# A nanobody against a TraR/DksA family regulator

The starting design is a nanobody that lies against a helix and nearby loops of a TraR/DksA family transcriptional regulator from a Bacteroidales bacterium. All structures and binding outcomes described here come from computation, not measurement.

Target sequence: MKNSEIEELIKKEIDKTRKLIEVYKEETKPVAPDCTIDILARNDAMNNMSRVSALLQQAKAKLAALELSLTKVGTPQFGKCVGCGKQIPIGRILVRPESLYCIECSE

Starting nanobody: EVQLVESGGGLVQAGGSLRLFCAASGFTVSNYQVAWLRQAPGKRREWVALINRYGTISYADSVKDRFTISRDNAKNTVSLQMNSLKPEDTAIYFCAREGGGNDVLWGQGTQVTVSS

Here is the predicted structure of the unmutated complex.
């Protein structure tokens, strides 16, 4: 697979992940204090905010890894496992372009 | 708090030298692979150099023999000595920690400007 095709795949995934981050950021914005909101509505909002905040952190971590992977496309460091230095199989990179570890080191 | 902070950037004349520092807090830098990367104006961020947890060092071809990455475990820092600087080395320089899983940590960057 050409380096330009790998770069395009990673850029596409970055764009998707950035859009998802913006959606999650909007869903986690604080709601102004409102003394008229009942306890059940407040508890539901806090539970949803906690769930979406976890998704936001996951997406941010994925983006950080994708951006790092993109910087290495076209160099000998692209696709090398951070844990052991061995080449990550291209099939794993194509499915999860944010992967920095081979299967053995990710366990 | 876990963070990386870059320092040492500035303005330098072509042919000059600068030393960048990447200070780690909240974790031991020698347990991770640490990389320097840069983003020149109008260009994509590109990898420059790395040092892995075993001390193995690699450089991009464009900086080989001019830049030297090193690690100081006592100060918990990784540094980049940049010699024979060229105008094309002008960029924001970032350090990044490459950890297990999706455990990548980026610094905020330091500006290096090389004037003719």
């Amino acid at each position: 697979m050409k380096n330009s095709e790998i770069e395009e795949l990673i850029k596409k995934e970055i764009d998707k992940t950035r859009k998802l981050i913006e959606v999650y950021k909007e869903e986690t914005k604080p709601v102004a204090p409102d003394c008229t909101i009942d306890i059940l509505a407040r508890n539901d909002a806090m539970n949803n905010m906690s769930r979406v905040s976890a998704l936001l952190q996951q997406a941010k971590a994925k983006l950080a890894a994708l951006e790092l992977s993109l910087t290495k496309v076209g160099t000998p460091q692209f696709g090398k496992c951070v844990g052991c230095g061995k080449q990550i199989p291209i099939g794993r990179i194509l499915v999860r372009p944010e992967s920095l570890y081979c299967i053995e080191c990710s366990e | 708090e876990v963070q990386l902070v870059e320092s040492g950037g500035g303005l330098v004349q072509a042919g000059g030298s600068l030393r960048l520092f990447c200070a780690a807090s909240g974790f031991t830098v020698s347990n991770y692979q640490v990389a320097w990367l840069r983003q020149a104006p109008g260009k994509r961020r590109e990898w420059v150099a790395l040092i892995n947890r075993y001390g193995t060092i690699s450089y991009a071809d464009s900086v080989k023999d001019r830049f030297t990455i090193s690690r100081d475990n006592a100060k918990n820092t990784v540094s980049l000595q940049m010699n024979s600087l060229k105008p094309e080395d002008t960029a924001i320089y970032f350090c990044a920690r490459e950890g297990g899983g999706n455990d990548v940590l980026w610094g905020q960057g330091t500006q290096v400007t090389v004037s003719s």

Numbering is sequential along each chain, without an antibody scheme.

The nanobody's framework supplies much of the interface. Its L37, R45 and W47 gather around target T71, its W106 rests on target A64, E67 and L68, and its R44 forms a salt bridge with target E7. CDR2 meets target Q77, while CDR3 spans the helix and the loop residues V82 and Y101. Every edit below is to the nanobody, and the starting design is the first lead.

## Round 1

G to D at position 99 changes a CDR3 glycine whose backbone hydrogen-bonds to target Y101. The edit is expected to reduce affinity sharply, and no reliable pose emerges. The loop may need glycine's small size or backbone freedom here.

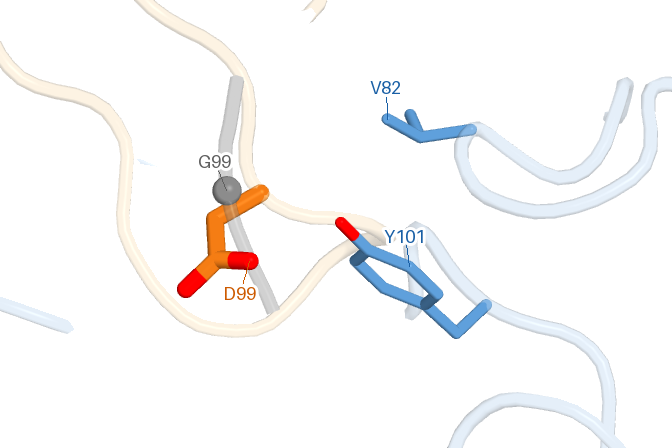
G to D at position 99 near target V82 and Y101, with the old side chain gray, the new one orange and target residues blue. The close-ups each come from a single predicted structure, whose polar contacts are dashed; a bond that most other predictions lack is treated as absent in the text.

## Round 2

N to S at position 31, in CDR1, comes with N to G at position 102, in CDR3. N31 has no lasting target contact, and N102 only grazes target A61, A65, R96 and E98. The pair is predicted to boost binding and becomes the current lead. Neither new residue holds a contact, but the nanobody's D103 now rests on target A61. The loop may settle differently, though neither edit can be credited alone.

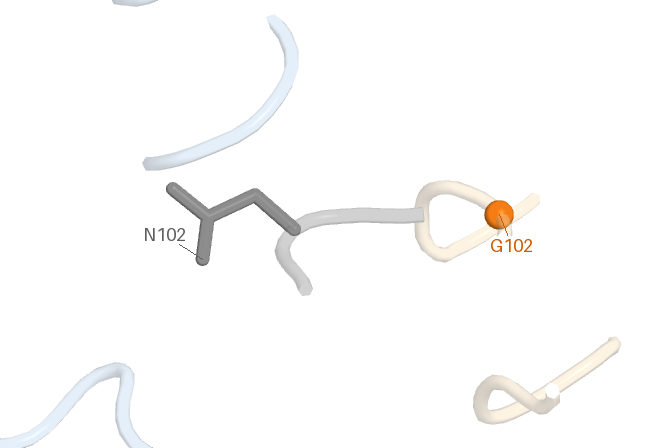
N to G at position 102, with no target residue close enough to draw.

## Round 3

L to V at position 50 shortens a CDR2 side chain lying against target Q77, and G to D at position 100 replaces a CDR3 glycine whose backbone bonds to target Y101. The variant underperforms badly in silico, with no dependable placement. Valine may fall short of the glutamine, or aspartate may disturb the loop.

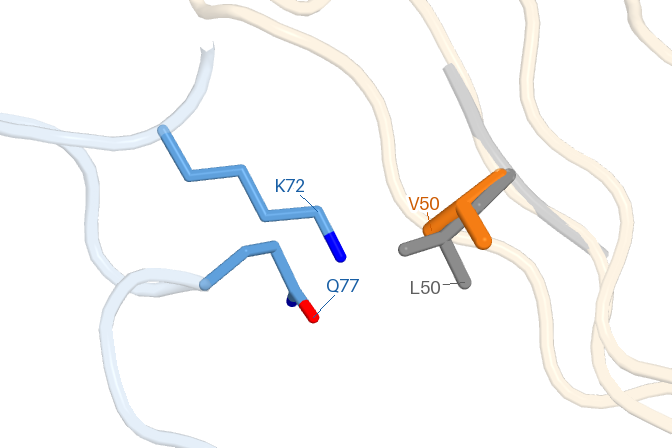
L to V at position 50, with target K72 and Q77.

## Round 4

S to L at position 58 alters a CDR2 serine hydrogen-bonded to target Q77. E to I at position 98 alters a CDR3 glutamate that lies against target L68 and V82 and forms a salt bridge with K72. Together they are computed to be highly unfavorable, leaving the pose uncertain. Neither hydrocarbon side chain can make its predecessor's polar bond, a likely cost.

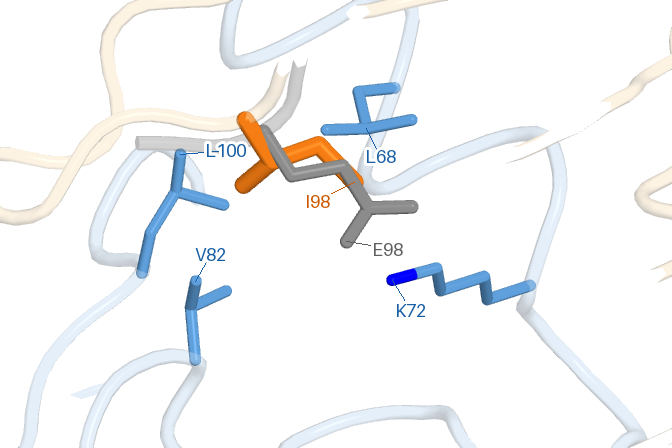
E to I at position 98, with target L68, K72, V82 and L100.

## Round 5

G to L at position 100 is paired with D to G at position 103. The old residues, respectively, bond to target Y101 and rest on target A61. This combination is predicted to diminish binding. The leucine keeps the backbone bond and adds packing against Y101, but the new glycine lets go of A61. That loss, or strain at position 100, may outweigh the gain.

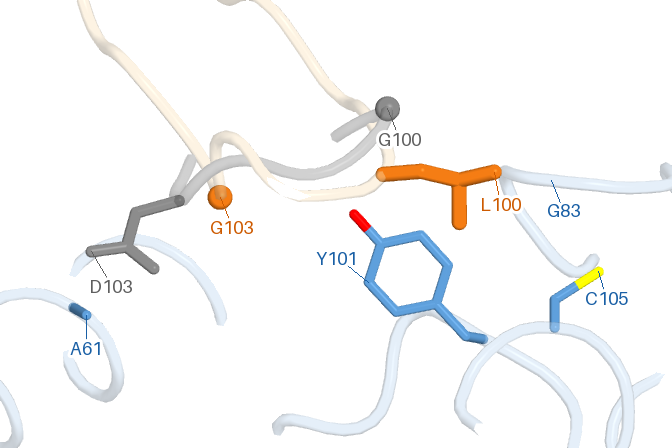
G to L at position 100 and D to G at position 103, with target A61, G83, Y101 and C105.

## Round 6

Y to R at position 54 changes a CDR2 residue that brushes target G83, while G to W at position 102 changes one with no stable contact. A large reduction in affinity is expected. The arginine skims target G83 and C84, and the tryptophan lies against target A61, K62 and E98. However, nanobody R44 loses its packing on target L70, and nanobody D103 leaves A61. The bulky ring may gain its contacts by displacing the binder.

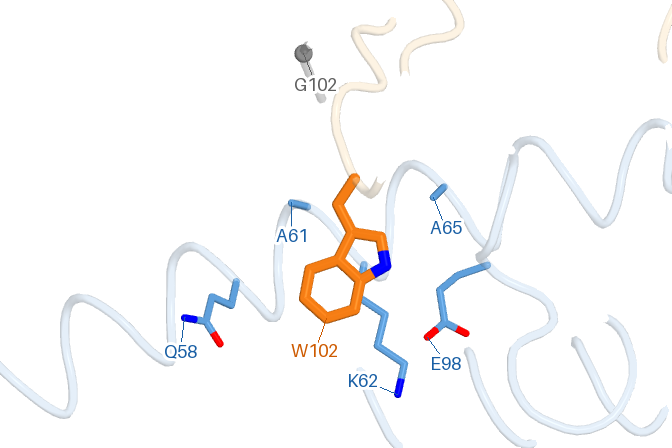
G to W at position 102, with target Q58, A61, K62, A65 and E98.

## Round 7

L to F at position 50 enlarges the residue against target Q77, and D to N at position 103 neutralizes the one on target A61. In silico, the design underperforms the current lead by a wide margin and has no trustworthy pose. The ring may crowd Q77, but the two effects cannot be separated.

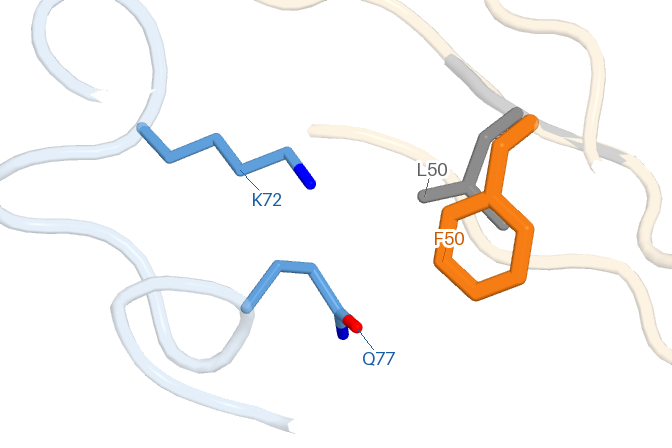
L to F at position 50, with target K72 and Q77.

## Round 8

R to E at position 53 reverses a CDR2 charge at the fringe of target G83. V to I at position 104 extends a CDR3 valine seated on target A64, A65 and L68. Binding is predicted to diminish greatly, and the arrangement is unresolved. The valine's seat may be too snug for isoleucine, or the positive charge may matter.

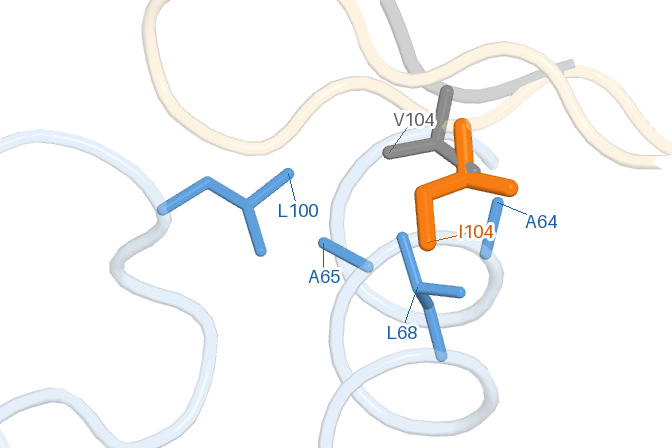
V to I at position 104, with target A64, A65, L68 and L100.

## Round 9

G to L at position 99 and G to P at position 100 replace neighboring glycines. In the current lead, the first lightly touches target V82 and Y101, and the second bonds to Y101. The result is computed to be very unfavorable, without a settled pose. Proline restricts the backbone and lacks an amide hydrogen, so the loop probably cannot keep its shape.

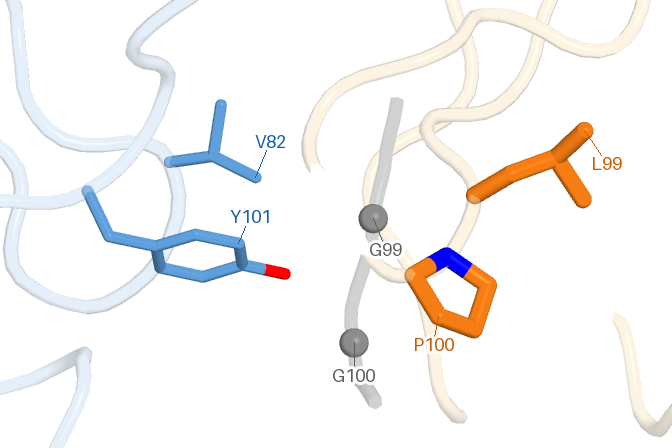
G to L at position 99 and G to P at position 100, with target V82 and Y101.

## Round 10

R to H at position 53, beside target G83, accompanies V to M at position 104, on target A64, A65 and L68. These edits are expected to reduce affinity severely, and no convincing complex forms. As in round 8, either a larger residue against the helix or the loss of arginine could be responsible.

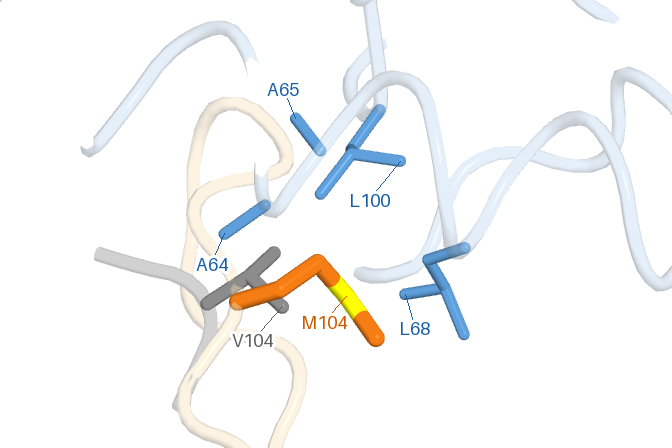
V to M at position 104, with target A64, A65, L68 and L100.

## Round 11

E to W at position 98 stands alone, replacing the glutamate that pairs with target K72 and touches L68 and V82. The variant falls far short of the current lead in silico and yields no reliable pose. Tryptophan removes the charge and adds bulk, both plausible costs beside the lysine.

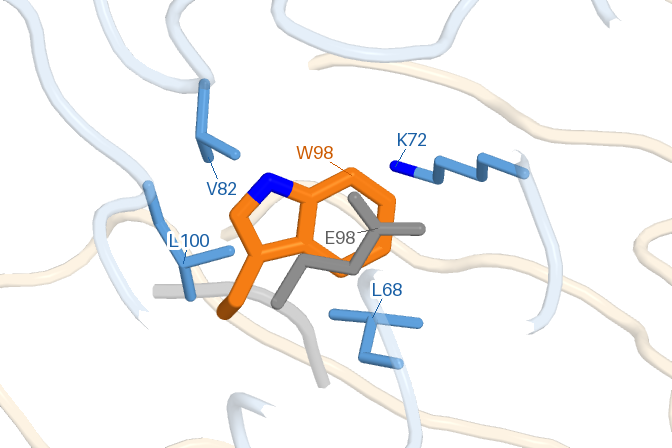
E to W at position 98, with target L68, K72, V82 and L100.

## Round 12

G to H at position 100 puts a ring on the residue bonded to target Y101. This is predicted to diminish binding steeply. The backbone bond survives, but nanobody D103 loses target A61, suggesting that a side chain here shifts the rest of the loop.

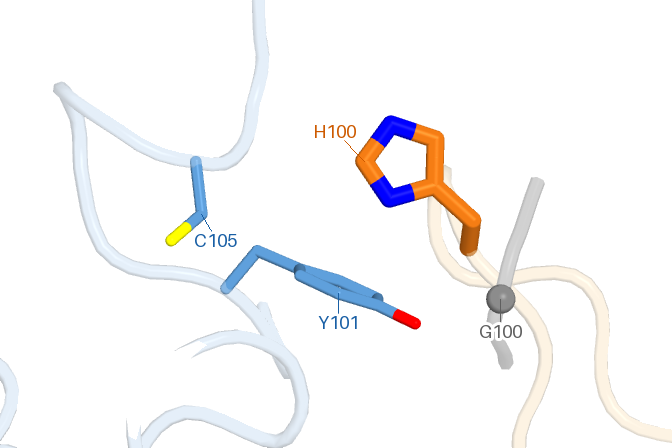
G to H at position 100, with target Y101 and C105.

## Round 13

G to Y at position 99 changes the glycine that skims target V82 and Y101. The edit is computed to be strongly unfavorable, and the binder's position becomes uncertain. Charged, aliphatic and aromatic replacements have fared alike, which points to a need for glycine itself.

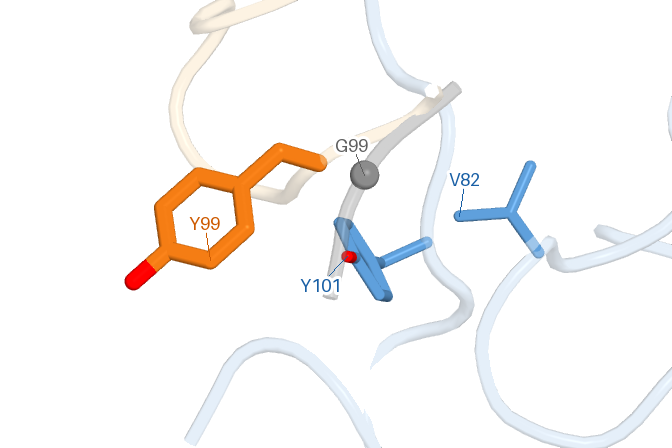
G to Y at position 99, with target V82 and Y101.

## Round 14

E to Y at position 98 and G to I at position 100 alter the partners of target K72 and Y101, respectively. Affinity is expected to drop substantially, with no credible pose. Tyrosine cannot form the salt bridge, and branched isoleucine may constrain the loop.

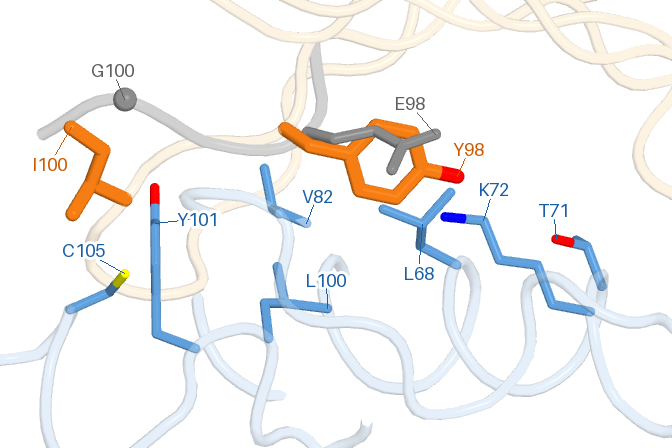
E to Y at position 98 and G to I at position 100, with target L68, T71, K72, V82, L100, Y101 and C105.

## Round 15

Y to F at position 54 removes a hydroxyl near target G83, and E to D at position 98 shortens the partner of target K72. The pair underperforms heavily in silico and finds no dependable pose. Aspartate keeps the charge but may lack the reach, although the CDR2 edit could also contribute.

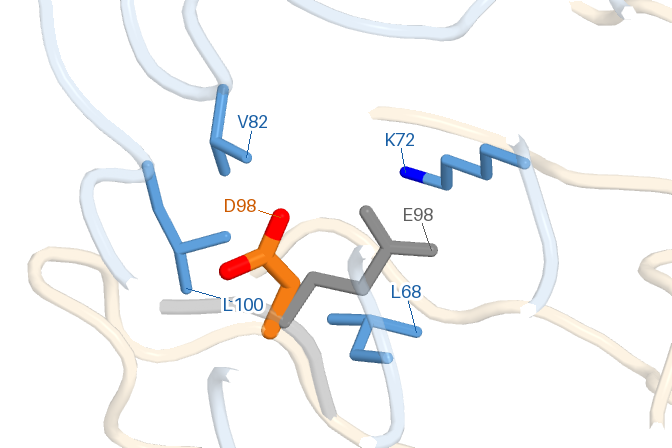
E to D at position 98, with target L68, K72, V82 and L100.

## Round 16

D to S at position 103 makes the residue on target A61 smaller and neutral. The edit is expected to enhance affinity, and this variant becomes the current lead. Serine stays against A61 and hydrogen-bonds to its backbone. Nanobody V104 gains packing on target L100, while nanobody L37 loses target L68. A short hydroxyl-bearing side chain probably suits this close approach to the helix better than a carboxylate.

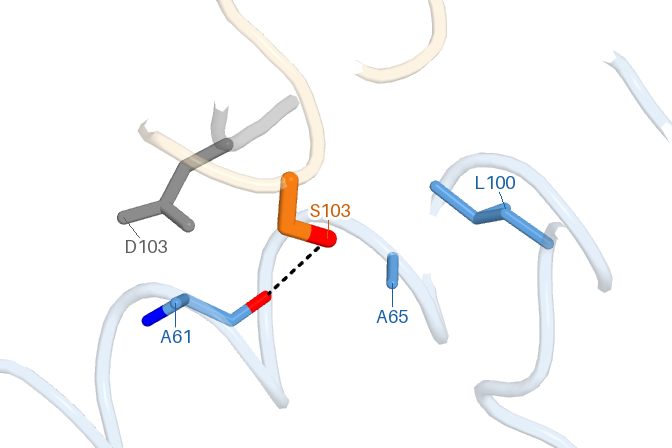
D to S at position 103, with target A61, A65 and L100.

## Round 17

Y to G at position 54 strips away the ring near target G83, alongside E to D at position 98, opposite target K72. Binding is predicted to diminish drastically, and the pose is again undetermined. Sharing the aspartate with round 15 strengthens the case for glutamate's length, though both variants also lose the tyrosine.

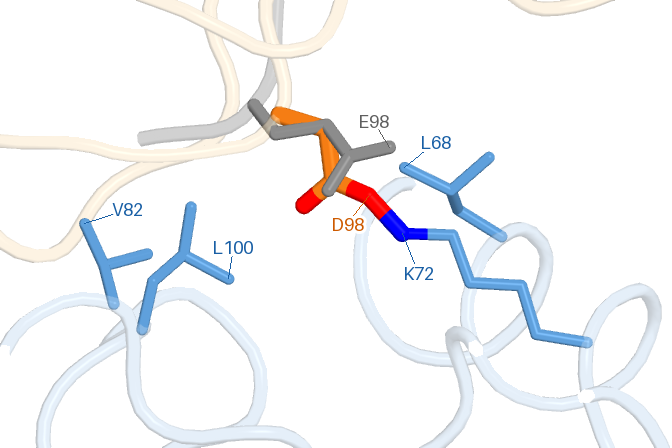
E to D at position 98, with target L68, K72, V82 and L100.

## Round 18

G to P at position 101 and G to D at position 102 change a glycine with no lasting contact and one that grazes target A61. The combination outperforms the current lead in silico and replaces it. Proline makes no stable contact and aspartate only brushes A61, so contacts do not explain the gain. A stiffer loop is one possibility.

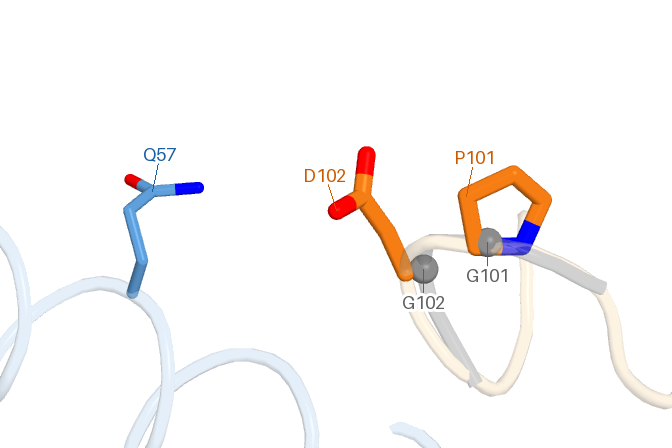
G to P at position 101 and G to D at position 102, with target Q57.

## What the target wants

The best design comes from round 18 and carries S31, P101, D102 and S103. It far outperforms the start in silico, and its interface is predicted with confidence.

Final nanobody: EVQLVESGGGLVQAGGSLRLFCAASGFTVSSYQVAWLRQAPGKRREWVALINRYGTISYADSVKDRFTISRDNAKNTVSLQMNSLKPEDTAIYFCAREGGPDSVLWGQGTQVTVSS

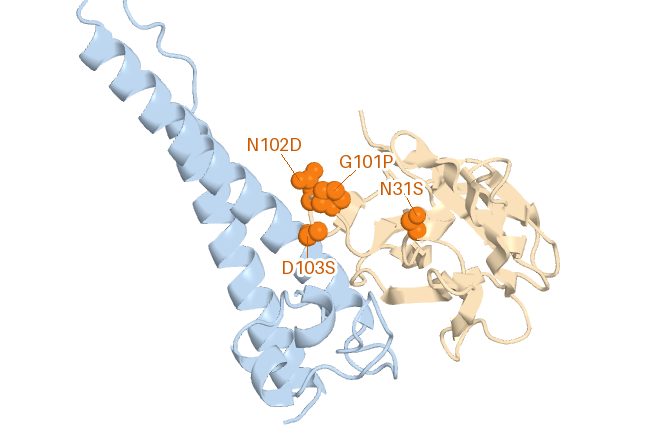
The final complex, with the target pale blue, the nanobody pale orange and side chains that differ from the start as orange spheres.

The predictions favor a hydrophobic surface against the target helix, with nanobody L37 and W47 at target T71 and nanobody V104 and W106 over target A64 and L68. Polar anchors surround it. Nanobody R44 pairs with target E7, nanobody R53 bonds to the backbone of target G83, and nanobody S58, aided by L50, holds target Q77. The framework contacts were never edited, and positions 50, 53, 54, 58 and 104 changed only in pairs, so their individual preferences are less certain.

In CDR3, the predictions favor glutamate at 98 for target K72, glycines at 99 and 100 beside target Y101, and serine at 103 for the backbone of target A61. Positions 101 and 102 make little contact and accept proline and aspartate together. The changes to avoid are replacing that glutamate, adding side chains at 99 or 100, and probably adding bulk at 104 or a large ring at 102, even when it brings new contacts.